Engineer: What surface does this nanobody cover on its target, polyhydroxyalkanoic acid synthase from Rhodothermales?

The target sequence, possibly a single domain, is: MPDIDLTRPHTLGRDGARRAADAVAARLKDEYRIRSEWSGDQLRVRGAGVKGELAVGEHDVRVTASLGLLARPFRNQLHREIERELDRALSHPA

The starting nanobody is: AVQLQASGGGFVQPGGSLRLSCAASGFTVSSYVTGWFRQAPGKEREFVSYIEAGGDNTYYADSVKGRFTISRDNSKNTVYLQMNSLRAEDTATYYCAKPDLRPVLRNPNNGGYWGQGTQVTVSS

Analyst: It covers a largely hydrophobic patch formed by target Leu69, Leu70, Pro73, Phe74 and Leu78, together with Tyr32 on a helix and Val50 on a strand. Target Asp30, Glu31 and Arg33 form a charged edge. The nanobody's CDR3 loop supplies much of the contact, helped by CDR1, CDR2 and the framework. Numbering runs sequentially along each chain, without an antibody scheme. All the complexes are computed models, and the outcomes are predictions drawn from them rather than measurements.

Engineer: What happens with Pro99→Ala and Arg106→Asp together in CDR3?

Analyst: Pro99 rests against target Phe74. Arg106 hydrogen-bonds to the backbone of target Asp30 and Glu31 and lies against Tyr32 and Arg33. The variant scores below the starting design, which remains the baseline, the best design so far. No reliable pose emerges. Aspartate may be repelled by the acidic residues there, but the two mutations cannot be judged separately.

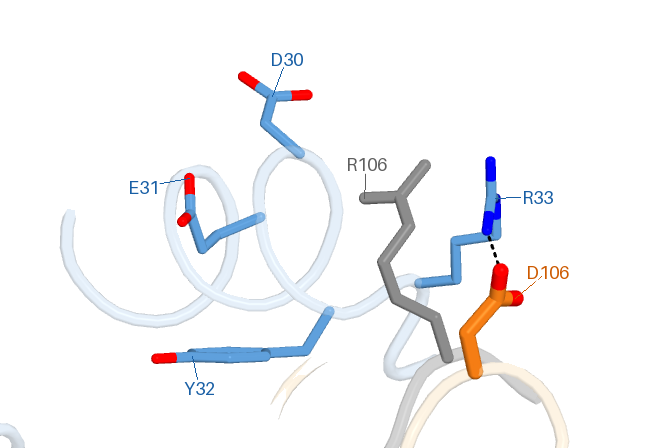
Arg106→Asp is shown with target Asp30, Glu31, Tyr32 and Arg33, with the old side chain gray, the new one orange and target residues blue. Throughout, dashed lines are the polar contacts of just the one model drawn; a bond that most other predictions lack is treated as absent in the text.

Engineer: And Asn109→Gly?

Analyst: This CDR3 asparagine has no consistent contact with the target. The predicted effect is negative, and the variant's placement is uncertain. Contacts do not explain this, though glycine might loosen the loop.

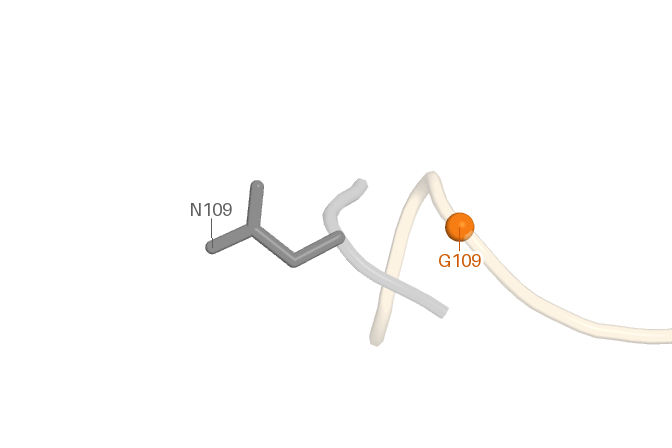
Asn109→Gly is shown, with no target residue near enough to draw.

Engineer: What about Pro103→Arg in the same loop?

Analyst: Pro103 also lacks a stable target contact. Predicted binding is greatly improved, and this becomes the baseline. Arg103 finds no regular partner either. Elsewhere, binder Tyr59 gains contact with target Leu69 and binder Val104 with target Phe74, while framework Phe37 loses target Leu70. The benefit may be indirect, with the loop settling differently once proline's constraint is gone.

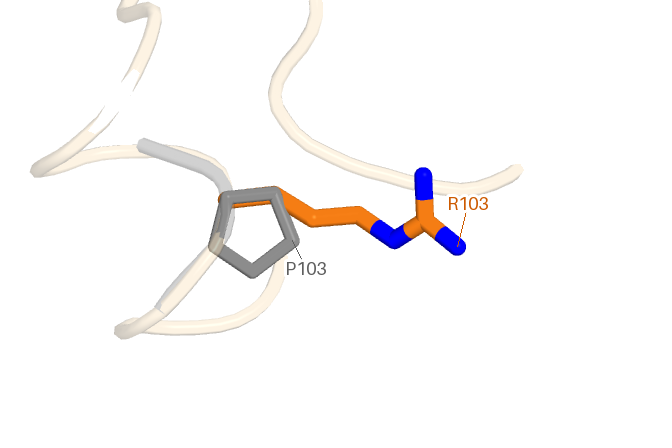
Pro103→Arg appears without target residues, as none is close enough.

Engineer: How does Tyr59→Gln fare in CDR2?

Analyst: Tyr59 now lies against target Leu69, Arg72 and Pro73. The variant scores below the baseline. Glutamine only grazes target Arg72, which suggests that the broad aromatic ring covers this surface better than a flexible polar chain.

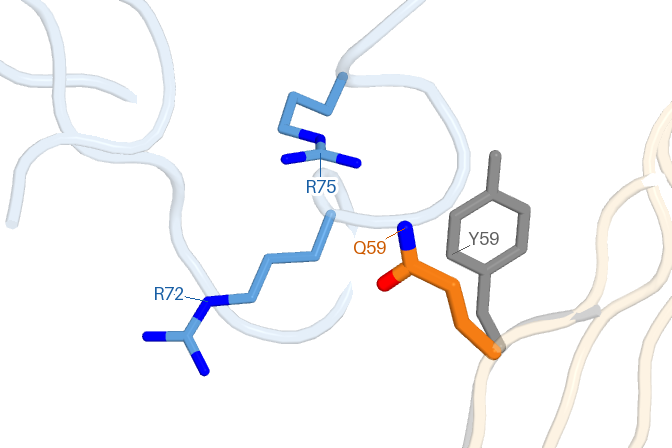
Tyr59→Gln is shown with target Arg72 and Arg75, the old binder overlaid on the new pose.

Engineer: What does Ser31→Asn do in CDR1?

Analyst: The binder's Ser31 makes no persistent target contact. Predicted binding is essentially unchanged, so the baseline keeps serine. Asparagine makes none either, consistent with a mild polar exchange outside the interface.

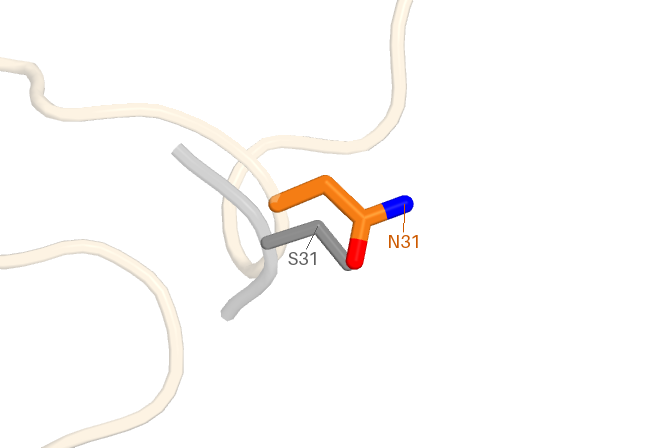
The binder's Ser31→Asn is shown, with no target residue within drawing range.

Engineer: Back in CDR3, what about Asp100→Ser?

Analyst: Asp100 only brushes target Phe74. The predicted effect is positive, and Ser100 joins Arg103 in the baseline. Serine touches that ring just as lightly, while binder Val104 loses target Phe74 and binder Leu105 loses target Leu78. The contacts do not account for the gain. Removing a charge beside a hydrophobic patch may lower the cost of shedding water.

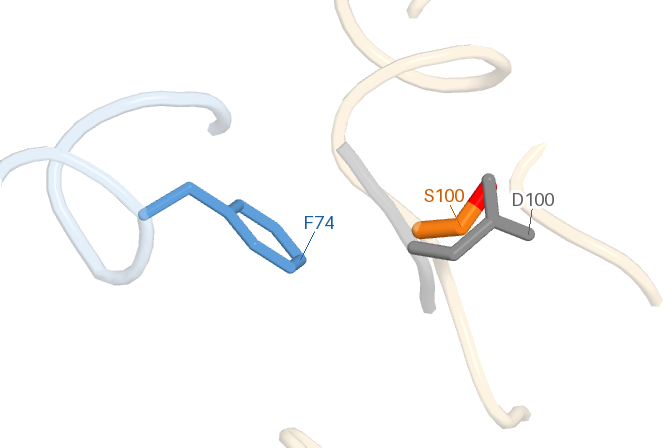
Asp100→Ser is shown beside target Phe74.

Engineer: And Leu101→His?

Analyst: Leu101, in CDR3, nestles among target Tyr32, Phe74, Gln77 and Leu78. Predicted binding is sharply reduced. There is no dependable pose from which to read new contacts, but a polar, flat imidazole probably suits this mostly greasy site less well than leucine.

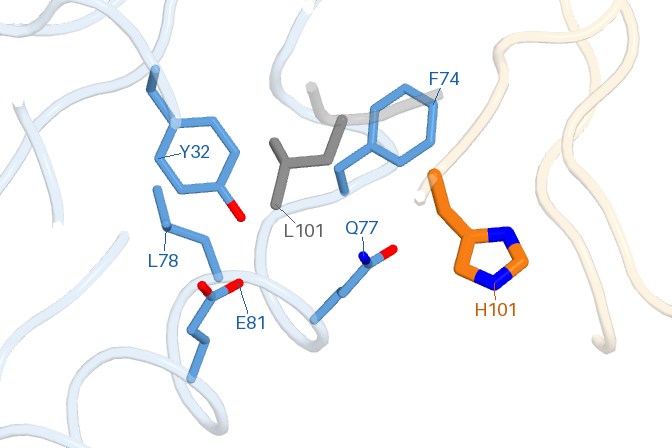
Leu101→His is overlaid on the earlier design's pose, with target Tyr32, Phe74, Gln77, Leu78 and Glu81.

Engineer: What comes of Leu105→Ile, further along CDR3?

Analyst: Leu105 sits against target Tyr32 and Val50. This variant scores below the baseline. Isoleucine keeps both contacts, adds target Ile34 and forms a hydrogen bond between its backbone and that of target Gly49. Binder Pro108 also reaches target Leu70. Added contacts do not explain a decline; branching next to the backbone may make the loop's fit less comfortable.

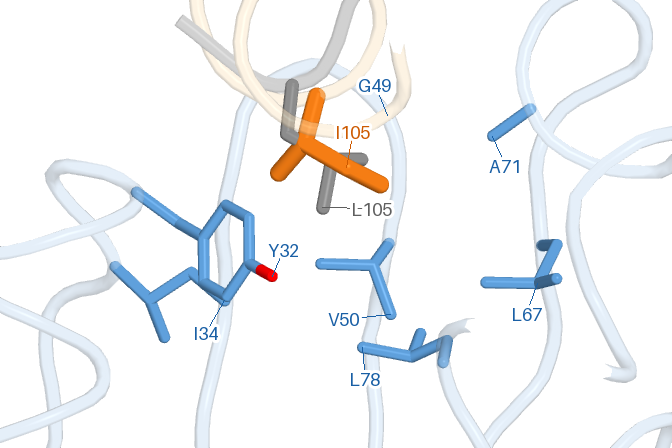
Leu105→Ile is shown among target residues including Tyr32, Ile34, Gly49 and Val50.

Engineer: How about Ser100→Phe with Leu101→Pro?

Analyst: Ser100 skims target Phe74, and Leu101 meets target Tyr32, Phe74, Gln77 and Leu78. The predicted effect is strongly negative, with no trustworthy pose. Proline removes leucine's reach and restricts the backbone, a plausible cause, although the bulky phenylalanine could contribute.

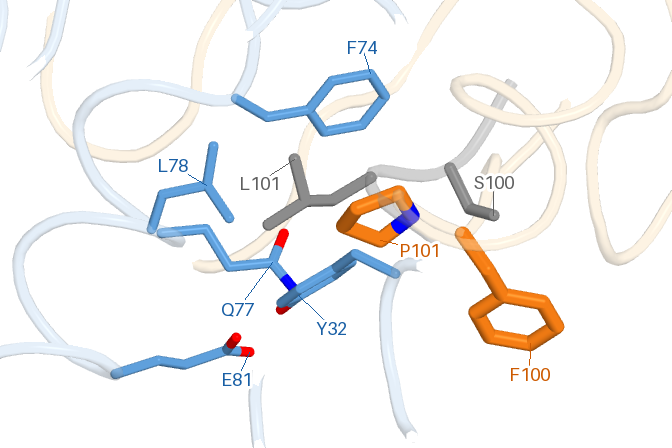
Ser100→Phe and Leu101→Pro are shown with target Tyr32, Phe74, Gln77, Leu78 and Glu81.

Engineer: What about Pro99→Met with Gly111→Pro, both in CDR3?

Analyst: Pro99 contacts target Phe74, while Gly111 has no lasting target contact. The pair scores above the baseline, and both are carried forward. Met99 touches target Leu70 as well as Phe74, and Pro111 has no steady partner. Framework Phe37 regains target Leu70, binder Tyr50 hydrogen-bonds to the backbone of target Leu69, and the backbone of binder Arg106 bonds to target Arg33. In exchange, binder Glu52 loses a salt bridge to target Arg75, and binder Tyr59 leaves target Arg72 and Pro73. Methionine may fill hydrophobic space while proline steadies the loop, but neither can be credited alone.

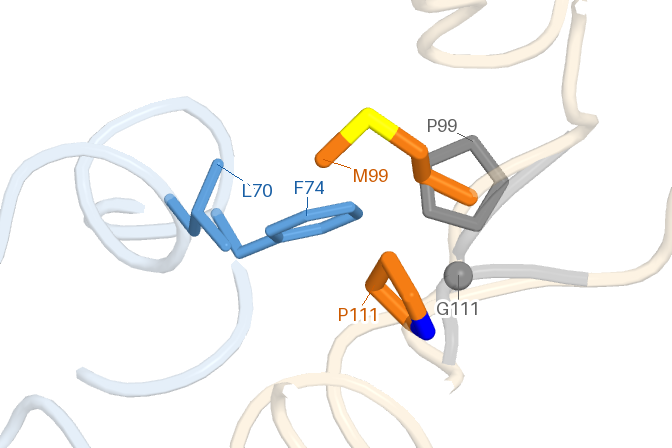
Pro99→Met and Gly111→Pro are shown with target Leu70 and Phe74.

Engineer: What does Arg102→Asn do?

Analyst: Arg102, in CDR3, forms a salt bridge with target Glu31 and hydrogen-bonds to its backbone. Predicted binding is reduced. Asparagine keeps the hydrogen bond but cannot make the salt bridge, so the positive charge seems to matter.

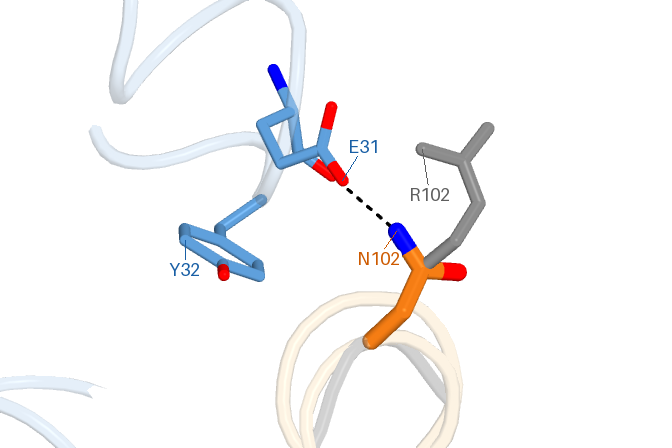
Arg102→Asn is shown beside target Glu31 and Tyr32.

Engineer: And Leu105→Val?

Analyst: Leu105 still contacts target Tyr32 and Val50. The predicted effect is negative. Valine retains both, adds target Ile34 and makes a backbone-to-backbone hydrogen bond with target Ala48. Binder Arg102 gains target Tyr32, but the backbone bond from binder Arg106 to target Arg33 disappears. Valine branches near the backbone as isoleucine does, so that shape may be the shared difficulty.

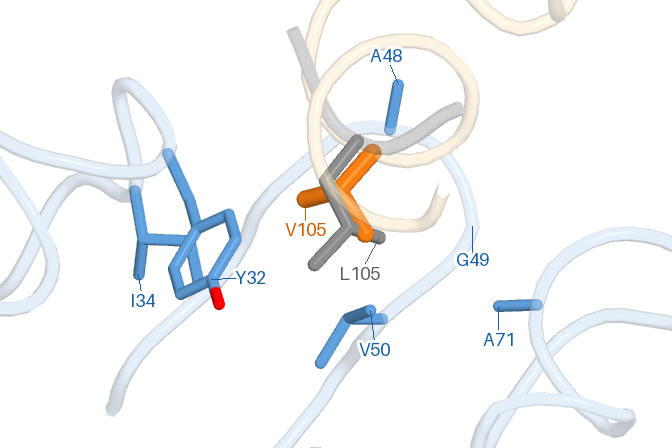
Leu105→Val is shown with target residues including Tyr32, Ile34, Ala48 and Val50.

Engineer: How does Leu105→Trp compare?

Analyst: It replaces the same leucine against target Tyr32 and Val50, and scores far below the baseline. Tryptophan touches those residues plus target Ile34, Leu67, Ala71 and Leu78, and hydrogen-bonds to the backbone of Ala48. Other contacts shift, with binder Leu101 exchanging target Gln77 for Ala71. The large ring may crowd the loop, so touching more of the target need not mean fitting it better.

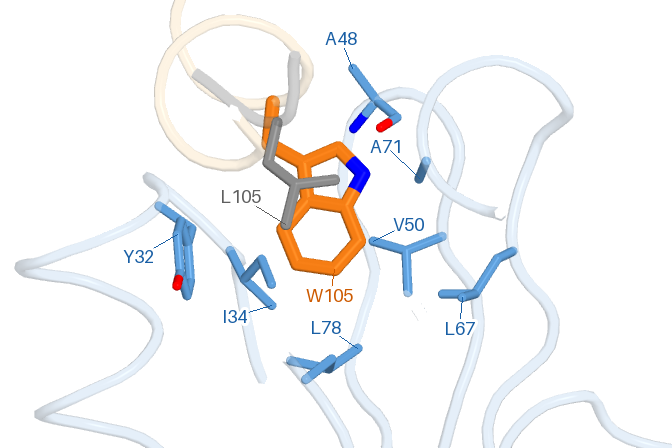
Leu105→Trp is shown with target Tyr32, Ile34, Ala48, Val50, Leu67, Ala71 and Leu78.

Engineer: What happens with Leu101→Asp?

Analyst: Leu101 occupies the site lined by target Tyr32, Phe74, Gln77 and Leu78. Predicted binding is greatly reduced. Aspartate hydrogen-bonds to Tyr32 and touches Phe74, but loses Gln77 and Leu78. Binder Arg102 also loses its salt bridge, and Arg106 its backbone bond to target Arg33. Burying a charge is probably costly, and together with histidine this points to a need for a nonpolar side chain.

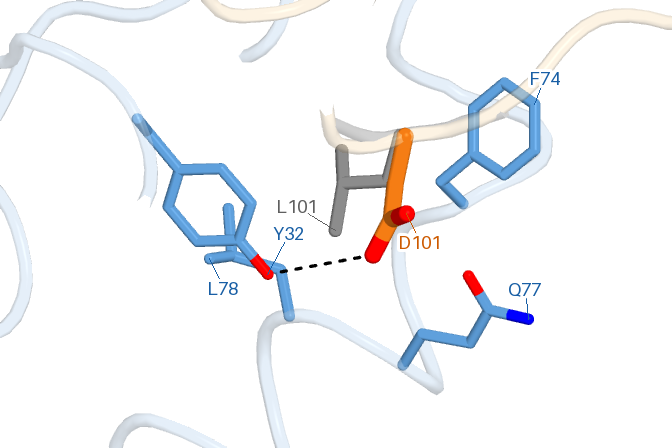
Leu101→Asp is shown with target Tyr32, Phe74, Gln77 and Leu78.

Engineer: And Leu105→Tyr?

Analyst: The baseline leucine leans on target Tyr32 and Val50. The predicted effect is strongly negative. Tyrosine keeps those contacts and extends to target Ala48, Ala71 and Leu78, while binder Arg106 loses its backbone bond to target Arg33. As with tryptophan, an aromatic ring may be too bulky for the loop to sit well.

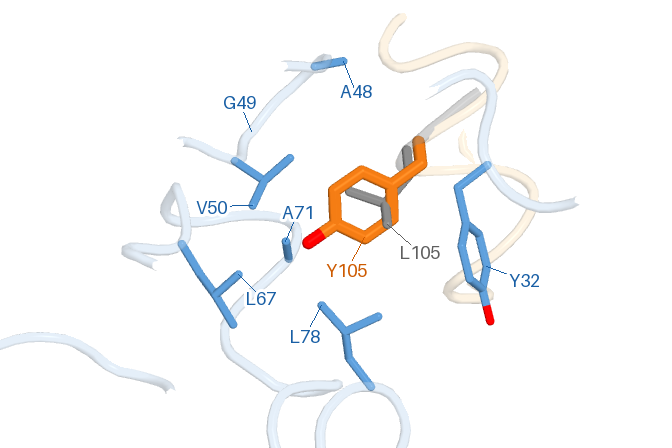
Leu105→Tyr is shown among target residues including Tyr32, Ala48, Val50, Ala71 and Leu78.

Engineer: What if Tyr59→Glu accompanies Leu105→Tyr?

Analyst: In the baseline, Tyr59 touches target Leu69, and Leu105 touches target Tyr32 and Val50. The variant scores far below it. Glu59 still meets Leu69, while Tyr105 contacts target Tyr32, Ala48, Gly49, Val50 and Ala71 and hydrogen-bonds to the Gly49 backbone. Binder Met99 loses target Leu70, binder Pro108 loses target Ala48, and Arg106 again loses its backbone bond. Tyr105 alone gives a large decline, so glutamate's share is unclear.

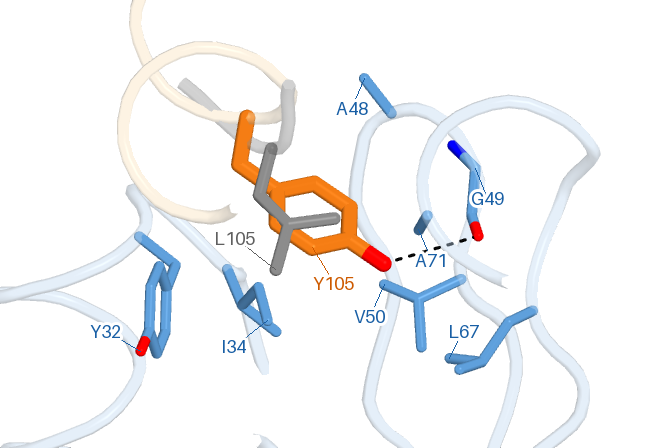
Leu105→Tyr is shown with target residues including Tyr32, Ala48, Gly49, Val50 and Ala71.

Engineer: How does Arg102→Glu fare?

Analyst: Arg102 holds target Glu31 through a salt bridge and a hydrogen bond to its backbone. The predicted effect is negative. Glutamate makes neither, and although it rests against target Tyr32, it places a negative charge near that of Glu31. Binder Arg106 also loses its backbone bond to target Arg33. Repulsion may play a part, but neutral asparagine also scores below arginine, so the missing salt bridge is the likely common cause.

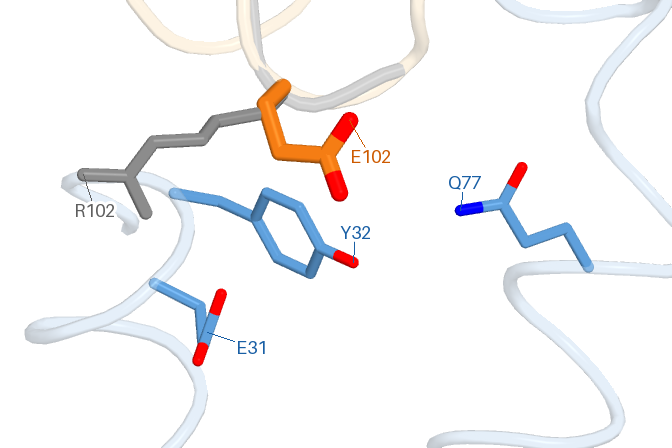
Arg102→Glu is shown with target Glu31, Tyr32 and Gln77.

Engineer: And Ser100→Val paired with Leu105→Tyr?

Analyst: Ser100 lightly touches target Phe74, and Leu105 rests on target Tyr32 and Val50. Predicted binding is greatly reduced. Val100 scarcely reaches Phe74, and Tyr105 meets target Tyr32, Val50, Ala71 and Leu78. Binder Val104 gains target Phe74, but the binder loses Met99's contact with target Leu70, Arg102's salt bridge and Arg106's backbone bond. Tyrosine is again the likely burden, with valine's effect unresolved.

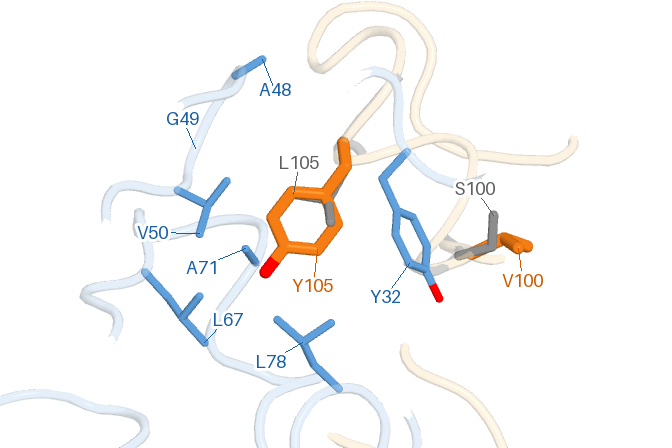
Ser100→Val and Leu105→Tyr are shown with target residues including Tyr32, Val50, Ala71 and Leu78.

Engineer: Which design comes out best overall?

Analyst: The one carrying Pro99→Met, Asp100→Ser, Pro103→Arg and Gly111→Pro, all in CDR3. It scores far above the starting nanobody, and its interface is modelled with confidence.

Its sequence is: AVQLQASGGGFVQPGGSLRLSCAASGFTVSSYVTGWFRQAPGKEREFVSYIEAGGDNTYYADSVKGRFTISRDNSKNTVYLQMNSLRAEDTATYYCAKMSLRRVLRNPNNPGYWGQGTQVTVSS

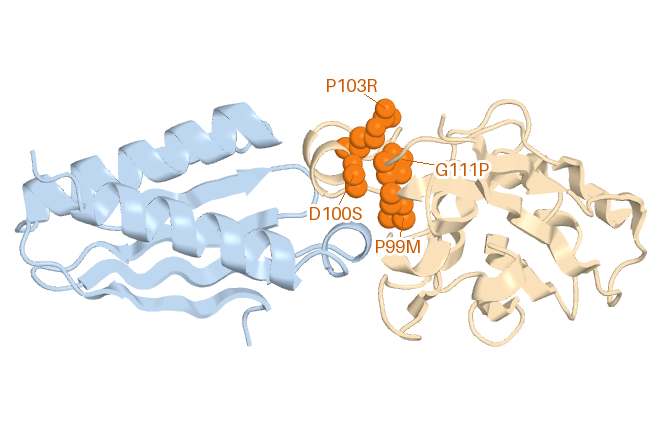
The whole final complex is shown with the target pale blue, the binder pale orange and the side chains that differ from the start as orange spheres.

Engineer: So what does this target want from a binder?

Analyst: The predictions favor two leucines in CDR3: Leu101 among target Tyr32, Phe74, Gln77 and Leu78, and Leu105 against target Tyr32 and Val50. At the charged edge they favor a positive side chain at binder position 102, where arginine pairs with target Glu31. Binder Arg106 hydrogen-bonds to the target backbone alongside it, though no variant isolates its contribution. The binder's aromatic Phe37, Phe47, Tyr50 and Tyr59 together cover target Leu69, Leu70 and Pro73, with tyrosine preferred to glutamine at 59.

Loop positions with little or no contact matter too. Arginine is strongly favored over proline at 103, serine over aspartate at 100, and asparagine over glycine at 109. Pro111 is supported only together with Met99, which reaches target Leu70 and Phe74.

The predictions argue most strongly against polar or charged side chains at 101 and large aromatic rings at 105. They also disfavor branching next to the backbone at 105 and losing the positive charge at 102. Every replacement for Leu105 touches more target residues yet scores below it, so a side chain's fit appears to count for more than its reach.